The target was a META domain-containing protein from an unclassified Sulfuricurvum.

Target sequence: MMKRIFATMTAALLIGGCSTLQIGSKDPLNGEWKSLSSSATIRFDNGRISGSDGCNRFGSAYISSGDTLMISDKMMSTMMACEPERMKSADQFRHVLMLSKRYRLGEKTLTLLGTSGEILGEFVRIEKQP

Starting antibody Fv, numbered sequentially along each chain: VH: EVQLQESGPSLVKPSQTLSLTCSVTGDSISKRYWSWIRKFPGNKLEYMGYITASGLTNYHPSLKSRISITRDTSKNQYYLQLNSVTTEDTATYYCARFDMQYWGQGTSVTVSS VL: DIVLTQSPATLSVTPGDSVSLSCRASQSIESGLHWYQQKSHESPRLLIKYASTRLSGIPSRFSGSGSGTDFTLSINSVETEDFGMYFCQQLEQAPATFGGGTKLEIK

Modelled complex:
């Protein structure tokens, strides 16, 4: 996945079109999400994905198009050693990210899906307080 | 009582594949993450990568095209494979638990014709 | 890559001296700096994690301090068993990196 940075996807220079506006600002994934099954969190920010797997912070690049999601396997991560059960949960979350190929958005929900549409992980949007 | 022990060849020819084994006792490799580190002549340390409890891997970017870390949970062992070695891969190789508190004793590998 | 620069490269002291070893990061790593000791023909031994947390079994004469980019390992009253190599390491940004080391040797 070249550059994993999302900037090249449609850094189409300000040429206009919804895709160019979404290069920098309008990805509906943008924001912070909390896992329903663990303490993991995800932040999407215009081609960058980051967060916590419950033990370590992580970062990578992503590309989305329609309902598809491609997360770079060049994952950057801190390398804390947490308790074994926390490390197992973090590992399972990393699998969710790496297997994800599609997504579904609801009003405040995010579902990560595999190639066949199987549910891999479910998340709720974290609302920021003023 | 966690113990790690590296094993493998001490001499490898250029362009060949370096293969090392880390045998673990006193802990289960399926419960933790495990690392490979090497120390070059001149005391320079490099973190090569790790394998997670479920088998996911993370590699140093400069090695990604030729490194593989795998495991066999039934033998409680994990492995390093480094392809297409050159003399610059001459080093002492260590296996270590991910928290860096338990290390093997290290195995010296020379890459030479 | 985050570069860790250790200084001095070699430190010659008499047992009983107190010393400080420096590690400087090329960019902030907050408190994500770890210290190791390696004696001849031994594997590295983790002394301090996260800048200042001493591991169980490490003598209290070892202490760590610093945050951001500047970190120090202090050894109060060096003992003969303390001579060897000392490395810093960061784990805050992949790839994990080590400093070039400081050799602590007897004067």
């Amino acid at each position: 996945m070249m550059k994993r940075i999302f900037a090249t996807m449609t850094a189409a220079l300000l040429i206009g079109g919804c895709s160019t506006l979404q290069i920098g600002s309008k990805d509906p994934l943008n924001g912070e999400w909390k896992s329903l099954s663990s303490s993991a969190t995800i932040r999407f920010d215009n081609g960058r994905i980051s967060g916590s797997d419950g033990c370590n912070r992580f970062g990578s690049a992503y590309i989305s198009s329609g309902d598809t999601l491609m997360i770079s396997d060049k994952m950057m991560s801190t390398m804390m050693a947490c308790e074994p059960e926390r490390m197992k949960s973090a590992d399972q979350f990393r699998h969710v990210l790496m297997l994800s190929k599609r997504y579904r958005l609801g009003e405040k929900t995010l579902t990560l899906l595999g190639t066949s549409g199987e549910i891999l992980g479910e998340f709720v949007r974290i609302e920021k307080q003023p | 009582e966690v113990q790690l022990q590296e094993s493998g060849p001490s001499l490898v020819k250029p362009s060949q594949t370096l293969s090392l084994t880390c045998s673990v006792t006193g802990d289960s490799i399926s419960k933790r993450y495990w690392s490979w580190i090497r120390k070059f002549p001149g005391n320079k340390l490099e973190y090569m990568g790790y394998i997670t409890a479920s088998g996911l891997t993370n590699y140093h970017p400069s090695l990604k095209s030729r490194i593989s870390i795998t495991r066999d949970t039934s033998k409680n062992q994990y492995y390093l494979q480094l392809n297409s070695v050159t003399t610059e891969d001459t080093a002492t190789y260590y296996c270590a638990r991910f928290d860096m508190q338990y290390w093997g004793q290290g195995t010296s590998v020379t890459v030479s014709s | 890559d985050i570069v860790l620069t250790q200084s001095p490269a070699t430190l010659s002291v008499t047992p009983g001296d107190s010393v400080s070893l420096s590690c400087r990061a090329s960019q902030s790593i907050e408190s994500g700096l770890h210290w190791y000791q390696q004696k001849s023909h031994e594997s590295p031994r983790l002394l301090i994690k996260y800048a200042s947390t001493r591991l169980s079994g490490i003598p209290s004469r070892f202490s760590g301090s610093g945050s951001g980019t500047d970190f120090t390992l202090s050894i109060n009253s060096v003992e003969t068993e303390d001579f060897g190599m000392y490395f810093c390491q960061q784990l805050e940004q992949a790839p994990a990196t080590f400093g070039g080391g400081t050799k602590l040797e007897i004067k």

All structures and binding effects here were computed rather than measured, and may be mistaken.

We began with light-chain L91Y, in CDR-L3. The leucine lay against the target's M79, and their backbones shared a hydrogen bond. This mutant was predicted to bind far more weakly than the starting design, its parent, and had no reliable placement on the target. A rigid tyrosine ring may have been too bulky beside M79.

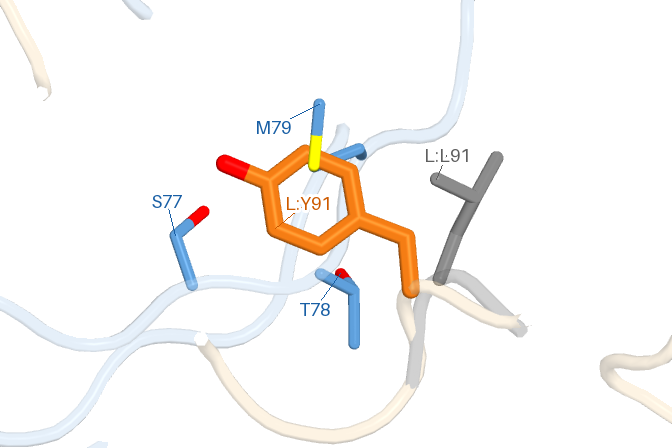
Light-chain L91Y laid onto the parent's pose near target S77, T78 and M79, with the old side chain gray, the new one orange and the target blue. The close-ups each come from a single predicted structure, whose polar contacts are dashed; the text goes by what most predictions agree on, which may be fewer bonds.

Next came heavy-chain F98W, in CDR-H3, where phenylalanine nestled against the target's M79, A81 and M87. The mutation was expected to hurt badly, and the complex became uncertain. Tryptophan is also aromatic, so its larger size was the likely difficulty.

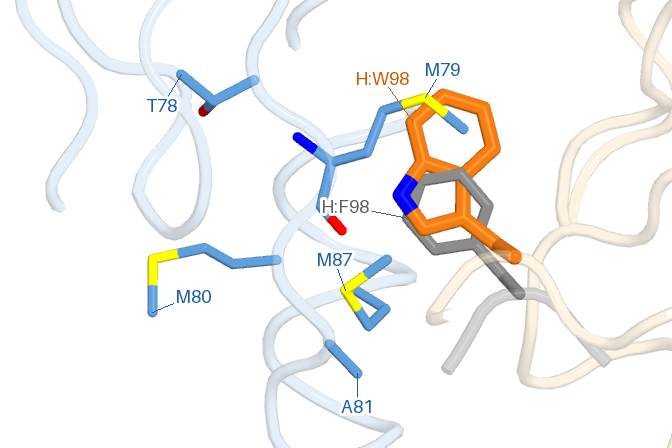
Heavy-chain F98W with target M79, A81 and M87.

We then paired heavy-chain K31R, in CDR-H1, with L56G, in CDR-H2. The lysine had no lasting contact, while the leucine rested on R94 and H95 of a target helix. Predicted binding was much weaker, with no dependable pose. Glycine would remove that packing and loosen the loop, though the arginine's share of the effect was unknown.

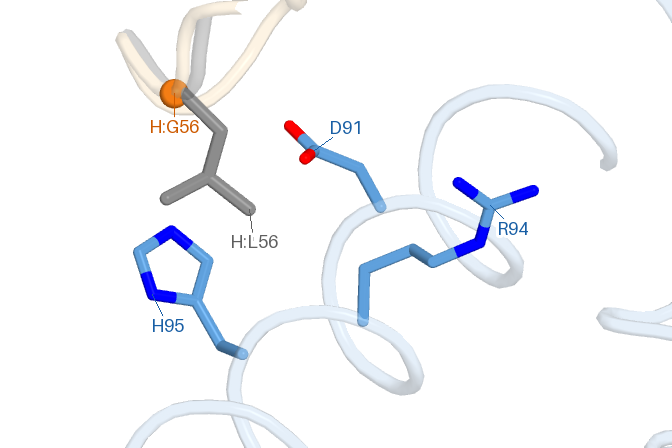
Heavy-chain L56G overlaid on the parent's pose beside target D91, R94 and H95.

Another mutant combined heavy-chain Y33L and F98Y. In CDR-H1, Y33 hydrogen-bonded to the target's M87 backbone and lay against M87 and D91; F98 met M79, A81 and M87. The pair was expected to hurt greatly and yielded no trustworthy complex. Leucine could not make the tyrosine's hydrogen bond, and position 98 now brought a hydroxyl to a greasy patch. Either could have been responsible.

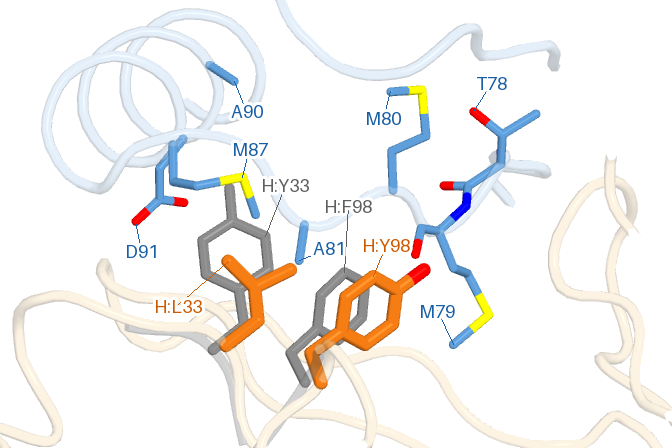
Heavy-chain Y33L and F98Y on the parent's pose, near target M79, A81, M87 and D91.

Back in CDR-L3, light-chain E92Y replaced a glutamate that only grazed the target's T78. It was predicted to bind far more tightly and became the parent. The tyrosine itself merely brushed R57, S77 and T78, but hydrogen bonds appeared elsewhere: heavy-chain Y50 to the target's R94, light-chain Y50 to the A81 backbone, and light-chain A94 to S77, backbone to backbone. Perhaps the antibody seated better without the glutamate; the ring's own contacts did not explain the gain.

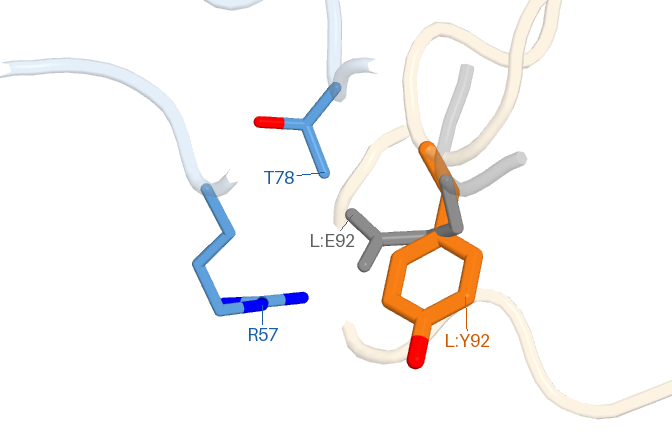
Light-chain E92Y beside target R57 and T78.

On this parent we tried heavy-chain T52Y with F98L. The threonine, in CDR-H2, touched and hydrogen-bonded to the target's D91, while F98 still lay on M79, A81 and M87. The prediction was for much weaker binding, and no convincing pose emerged. Tyrosine probably could not put its hydroxyl where the short threonine did, and leucine offered less surface than phenylalanine, but these effects were not separated.

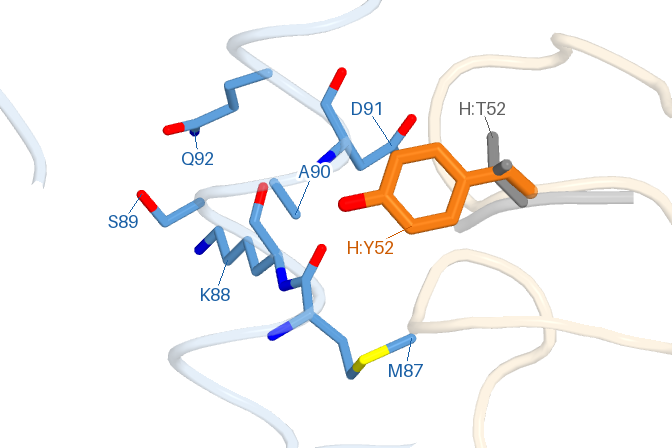
Heavy-chain T52Y superimposed on the parent's pose near target M87, K88 and D91.

Heavy-chain L56A and light-chain L91K changed the leucines that touched the target's R94 and H95, and its M79, respectively. Together they were expected to hurt. The lysine kept both the backbone bond and the packing with M79, whereas the alanine only skimmed D91. Heavy-chain Y33 traded a hydrogen bond to the D91 backbone for one to R94, and heavy-chain Y50 and S54 lost theirs to R94 and H95. This suggested a looser hold on the helix, although a charge beside M79 may also have been costly.

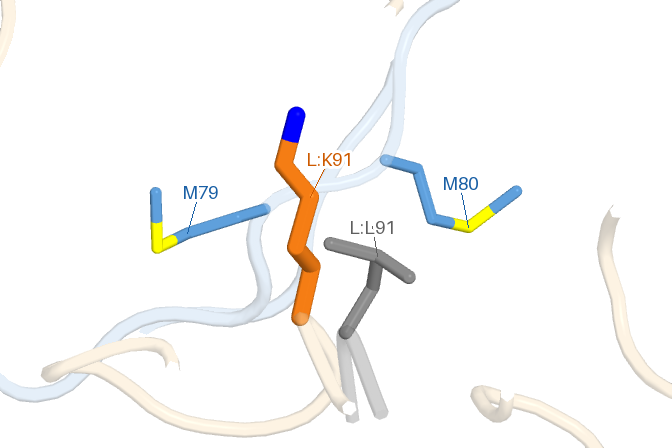
Light-chain L91K with target M79 and M80.

Heavy-chain Y33L and Y50V were tested together. Y33 lay against the target's M87 and D91 and hydrogen-bonded to their backbones; Y50, in CDR-H2, touched M79 and bonded to R94. The mutant was predicted to bind much more weakly and could not be placed with confidence. Smaller aliphatic side chains presumably supplied neither the reach nor the hydroxyls, though neither mutation was tested alone.

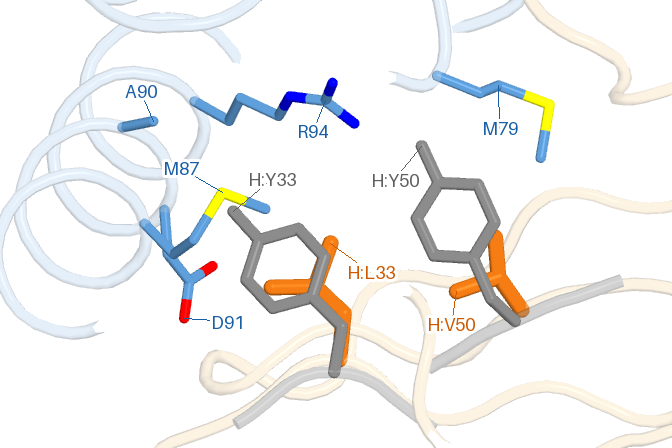
Heavy-chain Y33L and Y50V laid onto the parent's pose near target M79, M87, D91 and R94.

We next combined heavy-chain F98I with light-chain A96L, in CDR-L3. Both original residues touched the target's M79, and F98 also reached A81 and M87. A large loss of binding was predicted, with the pose left unresolved. Removing a ring on one side of M79 and adding bulk on another may have spoiled the fit around it.

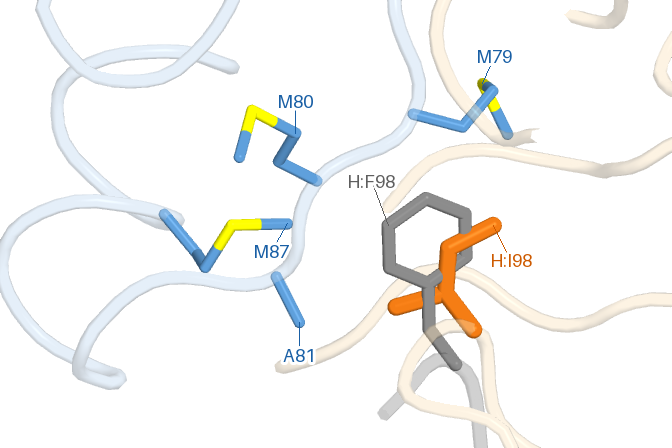
Heavy-chain F98I with target M79, A81 and M87.

Light-chain L91A and Y92F altered neighbors: the leucine that held the target's M79, and the tyrosine that brushed R57, S77 and T78. This mutant was predicted to bind more weakly. The alanine kept the backbone bond and contact with M79, the phenylalanine settled on T78, and light-chain A94 now touched M79, but heavy-chain Y50 lost its bond to R94. Alanine may have covered M79 less fully, though the contacts gave no clear answer.

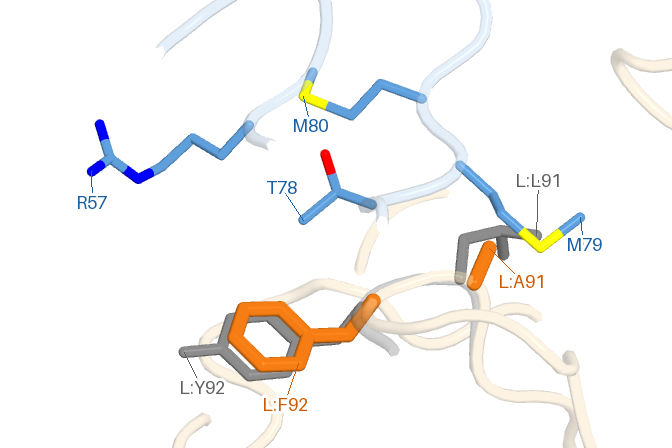
Light-chain L91A and Y92F near target R57, T78, M79 and M80.

In CDR-H2, heavy-chain A53M replaced an alanine whose backbone hydrogen-bonded to the target's D91. The mutation was expected to help, and we carried it forward. Methionine lay across the target's P84, M87 and K88, its long, flexible side chain probably burying helical surface that alanine could not reach. That apparently outweighed the loss of the alanine's backbone bond and of the bond from heavy-chain Y50 to R94.

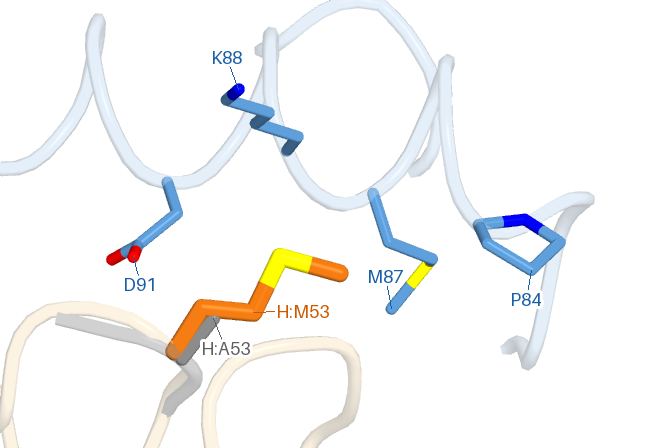
Heavy-chain A53M with target P84, M87, K88 and D91.

Heavy-chain F98I then came on its own, again replacing the ring that met the target's M79, A81 and M87. It was predicted to bind far more weakly than the parent. Isoleucine retained only M87, the pose shifted, and light-chain A94 lost its backbone bond to S77, although heavy-chain Y50 regained R94. This patch seemed to need phenylalanine's particular size and flat shape, as greasiness alone was not enough.

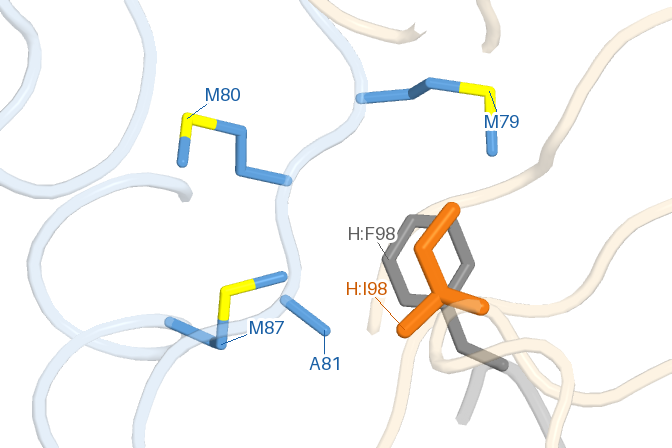
Heavy-chain F98I beside target M79, M80, A81 and M87.

We paired light-chain G32L, in CDR-L1, with A94T, in CDR-L3. The glycine had no persistent contact, while the alanine touched the target's M79 and shared a backbone bond with S77. Tighter binding was predicted, making this mutant the parent. Leucine reached the target's T78 and M80. Threonine kept the earlier contacts, pressed against S77 and added a side-chain hydrogen bond to its backbone. Both plausibly improved the fit to this loop, but the credit could not be divided.

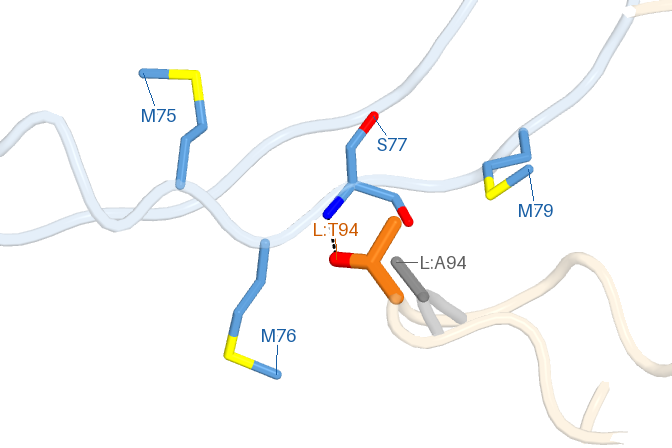
Light-chain A94T with target M76, S77 and M79.

Light-chain Y92S swapped out the tyrosine that lightly touched the target's R57, S77 and T78. Predicted binding was about the same, so the parent stayed. Serine still grazed S77 and T78. The ring thus appeared dispensable here, suggesting that the earlier gain owed more to removing glutamate than to adding tyrosine.

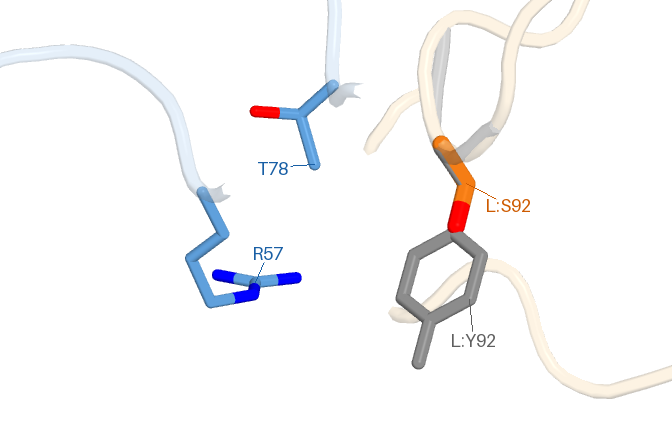
Light-chain Y92S near target R57 and T78.

The best design carried heavy-chain A53M and light-chain G32L, E92Y and A94T. It had a confidently modelled interface and was predicted to bind far more tightly than the start.

Its sequence: VH: EVQLQESGPSLVKPSQTLSLTCSVTGDSISKRYWSWIRKFPGNKLEYMGYITMSGLTNYHPSLKSRISITRDTSKNQYYLQLNSVTTEDTATYYCARFDMQYWGQGTSVTVSS VL: DIVLTQSPATLSVTPGDSVSLSCRASQSIESLLHWYQQKSHESPRLLIKYASTRLSGIPSRFSGSGSGTDFTLSINSVETEDFGMYFCQQLYQTPATFGGGTKLEIK

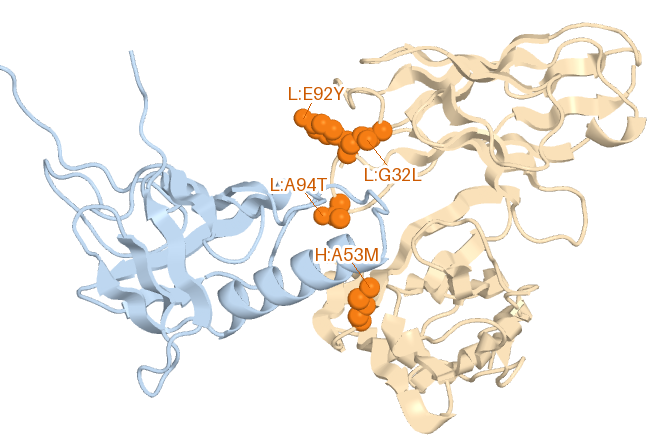
The whole final complex, with the target pale blue, the binder pale orange and side chains that differ from the start as orange spheres.

Taken together, the predictions favored a close hold on the target's methionine-rich loop, centered on M79. That meant phenylalanine at heavy-chain 98 and leucine at light-chain 91, with heavy-chain Y47 and Y50 and the small light-chain A96 around them. Light-chain L32 and T94, favored as a pair, extended the hold with nonpolar packing and hydrogen bonds to the loop's backbone. Light-chain 92 did well with uncharged tyrosine or serine.

On the target's helical surface, the predictions favored heavy-chain Y33, T52 and S54 offering hydroxyls around D91, with nonpolar M53 and L56 on either side. Modelled salt bridges from heavy-chain K64 to the target's D73 and from light-chain E30 to its R57 went untested. The things to avoid were replacing heavy-chain F98, putting tyrosine at light-chain 91 and keeping glutamate at light-chain 92. On the less direct evidence of paired mutations, so were shrinking heavy-chain L56 and removing the heavy-chain tyrosines at 33 and 50.